# Mutating a minibinder against a THIF-type NAD/FAD binding fold protein

The target is a THIF-type NAD/FAD binding fold domain-containing protein from Bacillota.

Target sequence: MKKKDKTSWNDYEEIFPFIVQIGTGGTGGYLVQHIAQLLGTTGQPATYVVADPDVIEEKNLGNQLFLKSEVGMKKAEVLAQRYSYAYNLDIRSFTDRYIESVEDIRSLFNQDYMDVGQGGFSNKLLLPILIGCVDNNFSRQIMHEFFQQYPGIYIDAGNEATEVPADWQTRAKSEWTEAELQTFKESGWSGQVVTGVNLNLAKLPAVGEVYPDILEDNGSIRPSSLSCTQLTASEPQRLIVNKFAATAILSVLTEIVEDHTVSRHVTFFHAKKGYMRSTEAGVEA

Starting binder: GSYTPEEQEIKNEIMDYLEEYKQELKEFIEKHGGNLTEKMEKIIAVIRMHMERVEEALDNYDLKKAIRELDKVSIHLFKLELKGDQ

Computed backbone of the complex, before any changes:
């Protein structure tokens, strides 16, 4: 048995993905469209839940897929409704609060379709897929803990933020020093997507095992506890990096849908250098 | 028939998981005792069926089938635990 065969389920007649996505910001917003298009065009039976309590603001209109008439509405709800209509799907949204515990994640997987089980005979593999499109290590720690306890796949996107001056929100870019401008111009182009697998003998380390510093970041604060000032102080990410990250996640999901396989473990990308490369699943063991 | 050394290691790993799941199922049933719903009982029956199929596949030297049946055990146990949250 080849090592990569351990993360392949192509001997099942069908799979049924249970997809839960946390976050609809820069990366997550594009990803909702990508996943909806994948499911709609392939006809892959699946569930898709998008969780994010964030509200659309005027500052989002230039960089995210929202309309002026949608300001004040919940991002996850708008995207779920839009792409359910566009692709004839039933994408669900959860907008009540941030996802901040393993129990919160379990509740997102606990849907009515789990009670009815399966379409057709029992030769279908029900496959939980958790996708993290978050910008903080507290949330990653919770998702990683869920991954360690329950069967399924956990995909995390981590994007390099731009390096900006400490007062970037109040000092115009025209007032930045040459050093500050150079640092900004050279930063914020890269990222990675890590695909963890935890289904019996099919094991692939998730983001907290690949980057242990994530699990050791005890200073990361839960999103619901951040002040308005703290929430707006996040270092900005480049549009192109968010699109690369969303495409990298889509590429992994496409292989799962078409080949019932995870062959890529860590996918690195650099939007300025113009590359996307992956390590092979099962080689690092 | 017989297993090669490499296959025996895989079989042992499968059996270790199966024993963990048998213990988890036992603990779930004990925790929920007289409060098992009809839906929970149906899921438990499905889990036990797949557990038997793991053992049958191992006895027939079919490791791939044993792995597939073990996948079903773990997923249905996850479904059972979600019902226990309610």
């Amino acid at each position: 048995m080849k090592k990569k065969d351990k993360t392949s389920w192509n001997d099942y007649e069908e799979i049924f993905p249970f997809i839960v996505q946390i976050g609809t910001g820069g990366t997550g917003g594009y990803l909702v469209q990508h996943i909806a298009q994948l499911l709609g065009t392939t006809g892959q039976p699946a569930t898709y839940v998008v969780a994010d309590p964030d509200v659309i603001e005027e500052k989002n209109l230039g960089n995210q897929l929202f309309l002026k008439s949608e300001v004040g509405m919940k991002k996850a709800e708008v995207l779920a409704q839009r792409y359910s209509y566009a692709y004839n799907l039933d994408i669900r949204s959860f907008t009540d609060r941030y996802i901040e515990s393993v129990e919160d994640i379990r509740s997102l997987f606990n849907q009515d379709y789990m009670d009815v089980g399966q379409g057709g005979f029992s030769n279908k593999l029900l496959l939980p897929i958790l996708i993290g499109c978050v910008d903080n290590n507290f949330s990653r720690q919770i998702m990683h803990e869920f991954f360690q306890q329950y069967p399924g796949i956990y995909i995390d996107a981590g994007n390099e933020a731009t390096e900006v001056p400490a007062d970037w929100q109040t000092r115009a870019k025209s007032e930045w020093t040459e050093a500050e401008l150079q640092t900004f111009k050279e930063s914020g182009w890269s990222g990675q997507v890590v695909t963890g697998v935890n289904l019996n003998l099919a094991k692939l380390p998730a983001v907290g095992e690949v980057y242990p510093d994530i699990l050791e970041d005890n200073g990361s604060i839960r999103p619901s506890s951040l002040s308005c000032t703290q929430l707006t102080a996040s270092e900005p990410q480049r549009l192109i990096v968010n699109k690369f990250a969303a495409t990298a996640i889509l590429s992994v999901l496409t292989e799962i849908v078409e080949d019932h396989t995870v062959s890529r473990h860590v996918t690195f990308f650099h939007a300025k250098k113009g590359y996307m490369r992956s390590t092979e699943a099962g080689v690092e063991a | 028939g017989s297993y090669t050394p490499e296959e025996q290691e895989i079989k042992n790993e499968i059996m270790d998981y199966l024993e963990e799941y048998k213990q988890e199922l036992k603990e779930f049933i004990e925790k929920h005792g007289g409060n098992l719903t009809e839906k929970m009982e149906k899921i438990i029956a499905v889990i036990r069926m797949h557990m038997e199929r793991v053992e049958e596949a191992l006895d027939n030297y079919d490791l791939k089938k044993a792995i597939r049946e073990l996948d079903k055990v773990s997923i249905h146990l996850f479904k059972l635990e979600l019902k226990g949250d309610q």

All structures and binding outcomes here were computed by a predictive model, and none was measured in an experiment.

## The target's M114 and F121 region

The first design was M49E+K79F. Binder M49, in helix 2, had no consistent target contact, while K79, in helix 3, lay against target M114 and L126. The predicted effect on binding was favorable, and this became the parent. E49 reached target F121, and F79 settled against target F18 and Y113. An aromatic ring plausibly suited that greasy patch better than a charged lysine, although the mutations were not tested separately.

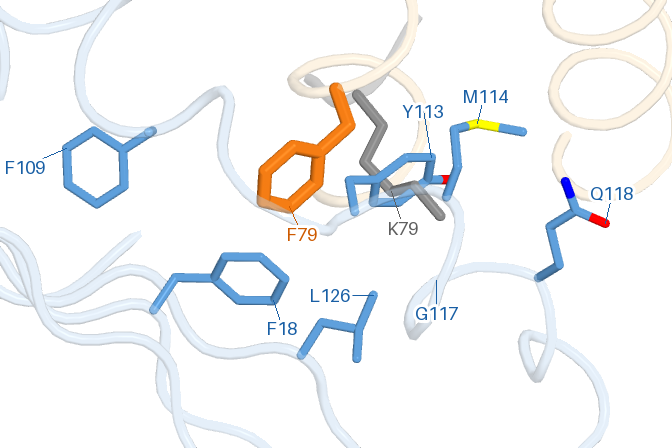
K79F near target F18, Y113, M114 and L126, with the old side chain gray, the new one orange and target residues blue. The close-ups each come from a single predicted structure, whose polar contacts are dashed; the text counts only contacts that most of the models share.

Next came V46I+Q86N. V46 rested on target F121, and the terminal Q86 hydrogen-bonded to target N110. The variant was expected to roughly equal the parent, which stayed. I46 lay over target G119 and G120, while the shorter N86 only grazed N110, suggesting that the terminal hydrogen bond was dispensable.

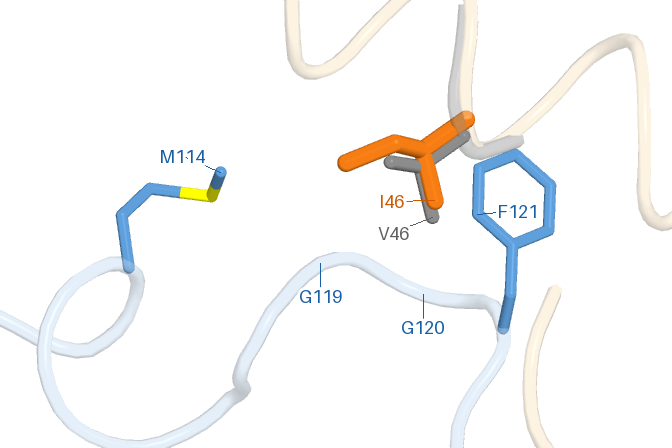
V46I beside target M114, G119, G120 and F121.

K42E+E49M changed a lysine that brushed target Q118 and reverted the glutamate touching target F121. Modelled binding was indistinguishable from the parent's, so neither was kept. E42 skimmed target M114, and M49 met target G120. Tolerating this reversion hinted that K79F had supplied the earlier gain, though K42E clouded the comparison.

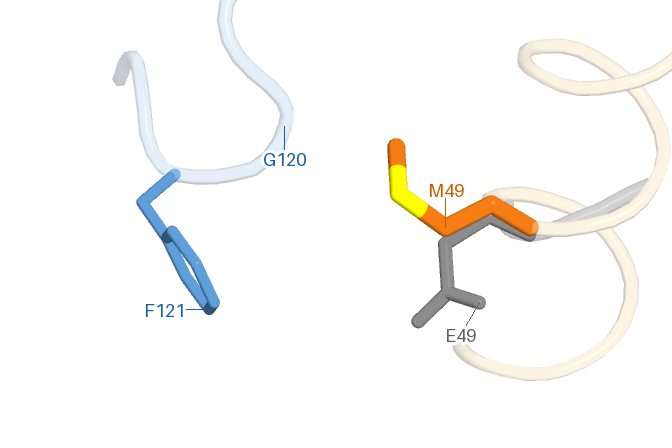
E49M next to target G120 and F121.

## Helix 1, helix 3 and the target's N200 loop

In E13M+K39I, the old residues leaned on target L201 and M114, respectively. No real effect on affinity was expected, and the parent stood. M13 made only marginal contact with L201, while I39 still met M114, so a nonpolar chain could apparently stand in for the lysine.

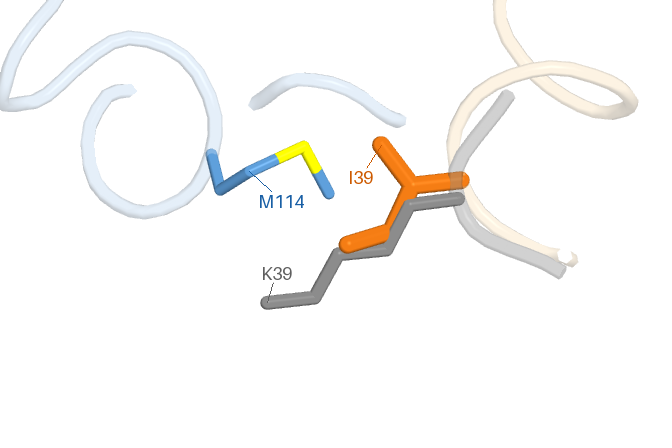
K39I alongside target M114.

Y21H+K26E replaced a tyrosine that both contacted and hydrogen-bonded to target N200, plus a lysine with no lasting target contact. Predicted affinity was essentially unaltered, and the pair was dropped. H21 preserved a hydrogen bond to N200, which may have been all this position needed, and E26 remained off the interface.

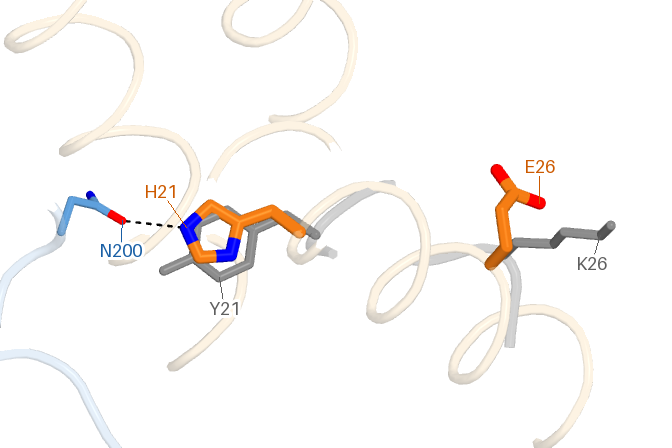
Y21H and K26E, drawn with target N200.

L70Y+L82N altered two leucines in helix 3. L70 sat against target N200 and hydrogen-bonded to it through its own backbone, while L82 lay across target R106, F109 and N110. The computed effect on binding was strongly unfavorable, and the design was discarded. Y70 lost N200, as did binder Y17. N82 hydrogen-bonded to the backbone of R106 but gave up F109. The bulky tyrosine may have disturbed the fit around N200, and the lost hydrophobic contact at 82 could have added to the cost.

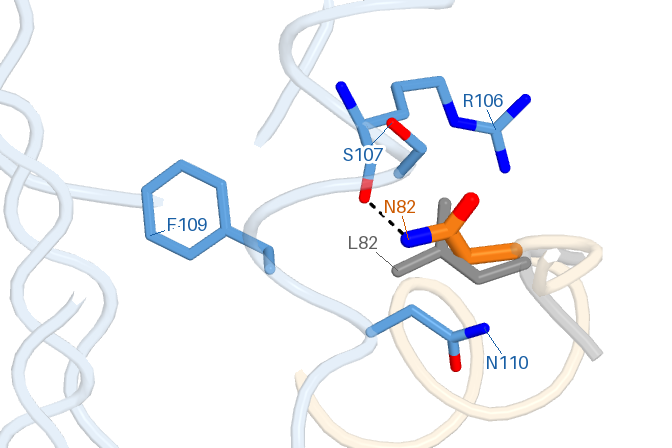
L82N among target R106, S107, F109 and N110.

E6R+E81G changed glutamates that only brushed target M1 and R106, respectively. The variant was expected to match the parent and was not adopted. R6 found no stable partner, and G81 made a backbone hydrogen bond to R106. Both original side chains appeared to contribute little.

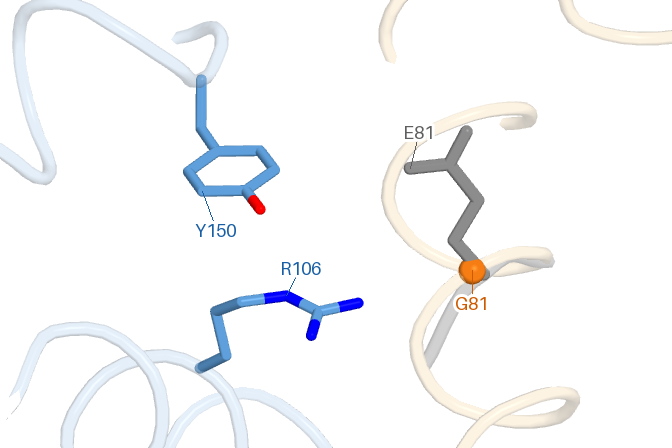
E81G near target R106 and Y150.

## The target's Y113 and Y12

I43F+F79L involved both sides of target Y113: binder I43 touched it and M114, while F79 touched it and F18. Predicted binding was inferior to the parent's, so the parent remained. F43 kept only M114, and L79 only F18. Losing Y113 from both positions was a likely cause, though the blame could not be divided.

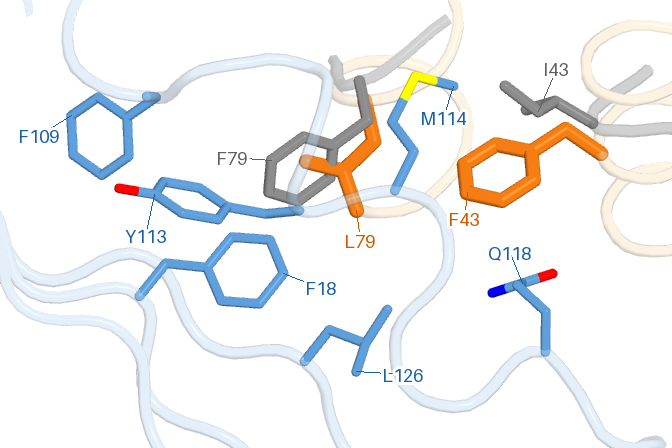
F79L and I43F around target F18, Y113, M114 and L126.

In E13V+K72E, E13 had rested on target L201, while K72 lay along target Y12 and hydrogen-bonded to the backbone of target G120 and S122. The expected effect on affinity was detrimental, and the pair was rejected. V13 lost its contact. E72 held Y12, adding a hydrogen bond, but let go of the target backbone. Binder I14 also lost L201, and Y17 lost N200. A carboxylate near backbone carbonyls could have been unfavorable, as could the loosening of helix 1.

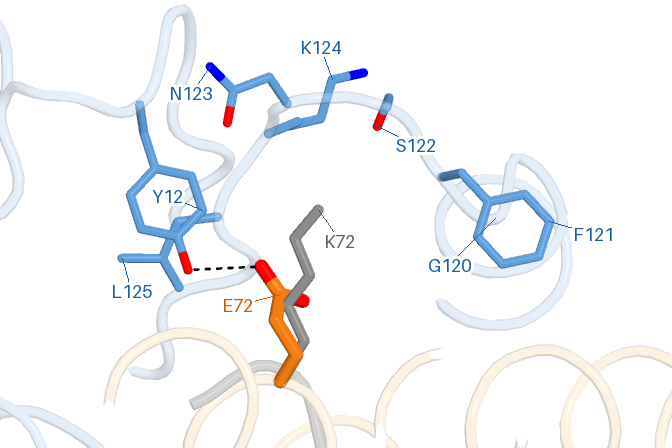
K72E between target Y12 and the stretch from G120 to L125.

K42E+H76Q revisited the lysine near target Q118 and replaced a histidine that hydrogen-bonded to target Y113 and touched it and G117. Predicted affinity stayed about level, leaving the parent in place. E42 still skimmed Q118, and Q76 only grazed target L126. The histidine's hydrogen bond was apparently not essential.

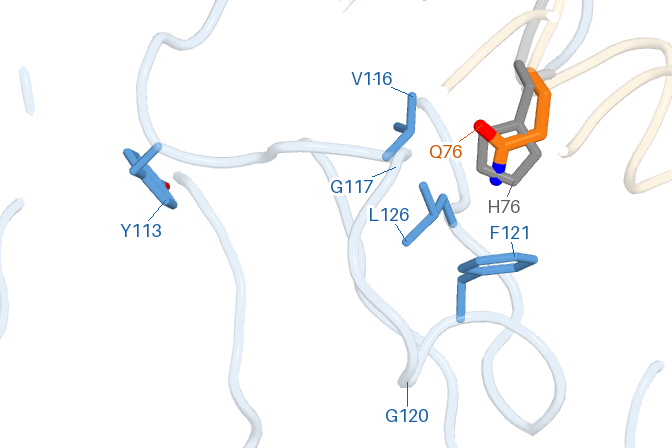
H76Q with target Y113, G117, F121 and L126.

R53L+F79M replaced an arginine at the edge of target F121 and the ring against target F18 and Y113. The modelled effect on binding was neutral, and neither mutation was carried forward. L53 made no regular contact, but M79 reached both F18 and Y113, unlike the earlier leucine. This suggested that hydrophobic reach mattered more than aromaticity.

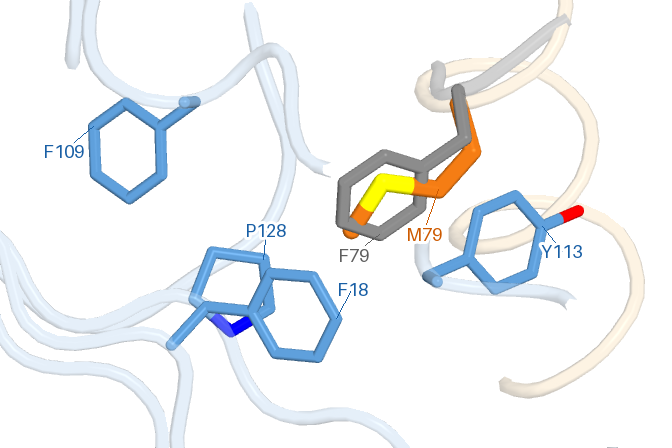
F79M facing target F18, F109, Y113 and P128.

## From the target's N200 to its central aromatic patch

V46A+L70E changed the valine on target F121 and the leucine against target N200. The variant was expected to fall far short of the parent and was set aside. The binder shifted on the target, leaving A46 just skimming target G117 to G119 and E70 scarcely reaching N200. Helix 1 lost contacts with target L201 and the N200 backbone. Both designs that replaced L70 thus disrupted this region, suggesting that leucine helped seat the helices there, although each carried a second mutation.

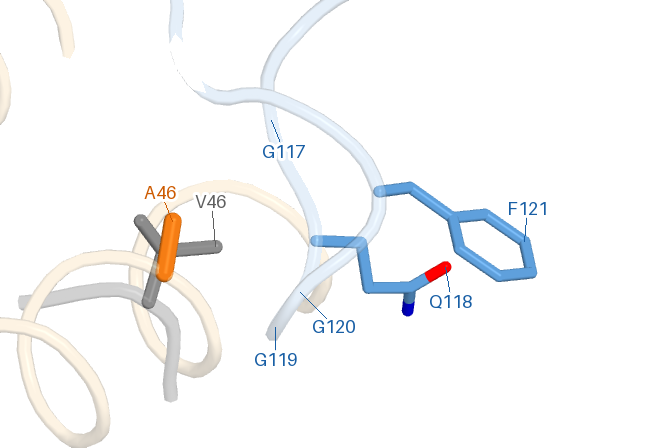
V46A beside target residues G117 to F121.

K39G+K72P removed the lysine touching target M114 and the one engaging target Y12 and the G120 and S122 backbone. Computed binding was comparable to the parent's, which was retained. G39 kept faint contact with M114, P72 met target L125, and binder D71 gained a hydrogen bond to target W9. Proline usually strains a helix, and the contacts did not fully explain its tolerance. Still, the result argued that lost K72 hydrogen bonds alone had not caused the E13V+K72E setback.

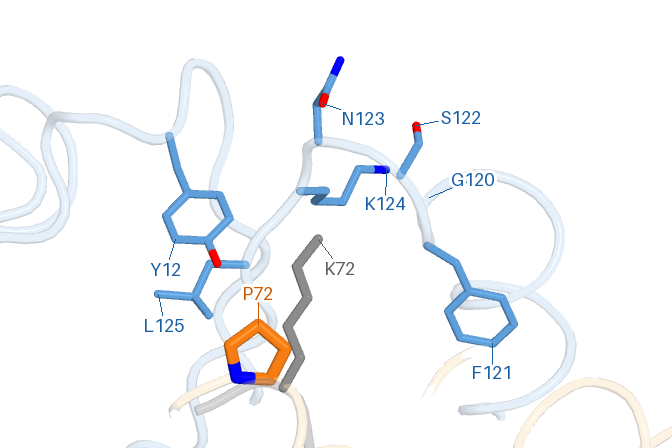
K72P near target Y12, S122 and L125.

H50L+D71N changed a histidine that hydrogen-bonded to the backbone of target G120 and an aspartate that touched target L199 and hydrogen-bonded to N200. The predicted effect on affinity was beneficial, making this the new parent. L50 had no persistent target contact, whereas N71 kept both partners and added a hydrogen bond to target Y12. Elsewhere, binder K39 formed a salt bridge with target D112, and I75 gained target P128. A neutral amide, able to donate and accept hydrogen bonds, may have suited this site better than a charge, but H50L could also have contributed.

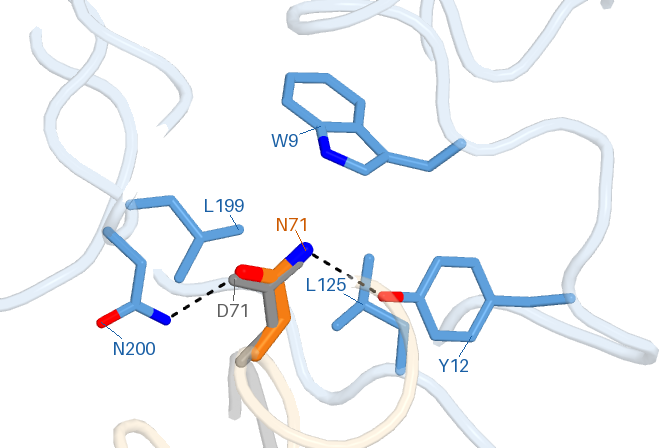
D71N among target W9, Y12, L125, L199 and N200.

K42R+F79G changed K42, which now lay against target M114, and the phenylalanine on target F18 and Y113. Predicted affinity was compromised, so the parent was kept. R42 merely brushed target V116, G79 hardly reached M114, and binder I43 lost Y113. Glycine probably left the hydrophobic patch uncovered and may have weakened the helix, though K42R was not ruled out.

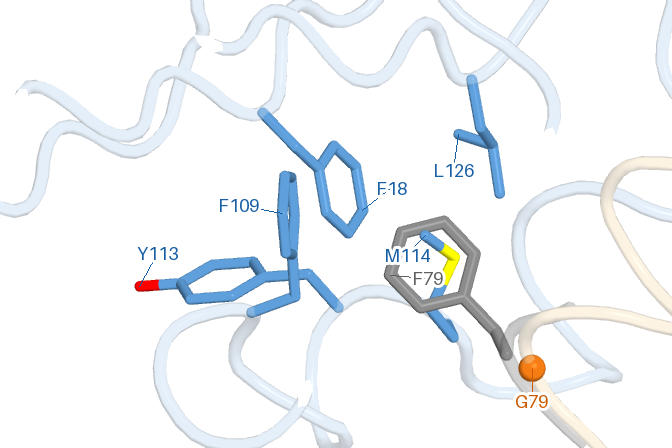
F79G opposite target F18, F109, Y113, M114 and L126.

## What the target wants from a binder

The best design was M49E+H50L+D71N+K79F, with a confidently modelled interface and far better predicted binding than the start.

Final binder: GSYTPEEQEIKNEIMDYLEEYKQELKEFIEKHGGNLTEKMEKIIAVIRELMERVEEALDNYDLKKAIRELNKVSIHLFFLELKGDQ

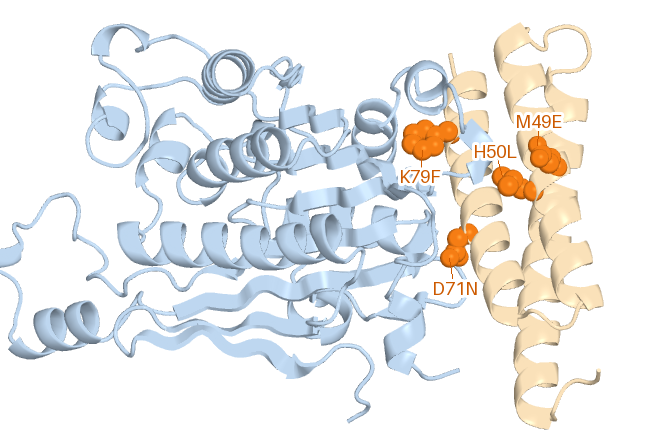
The whole final complex, with the target pale blue, the binder pale orange and side chains that differ from the start as orange spheres.

The predictions favored a hydrophobic face on helix 3. Binder position 79 suited phenylalanine or methionine, reaching both target F18 and Y113, with I43 supporting Y113. Binder I75, F78 and L82 covered the neighboring surface, including target F109, L126, P128 and P151, although I75 and F78 were never varied.

Around target N200, the predictions favored leucine at binder position 70 and a hydrogen-bonding network from Y17, Y21 (or histidine), N71 and S74. Binder R68 and D85, also untested, supplied salt bridges to target D11 and R106. Binder positions 6, 26, 39, 53, 76, 81 and 86 tolerated the substitutions tried.

Because mutations came in pairs, the warnings are inferences. The predictions argued most strongly against tyrosine or glutamate at 70, whose partners L82N and V46A also remain suspect. They also disfavored the designs with leucine or glycine at 79 or glutamate at 72, and those that pulled helix 1 away from target N200 and L201.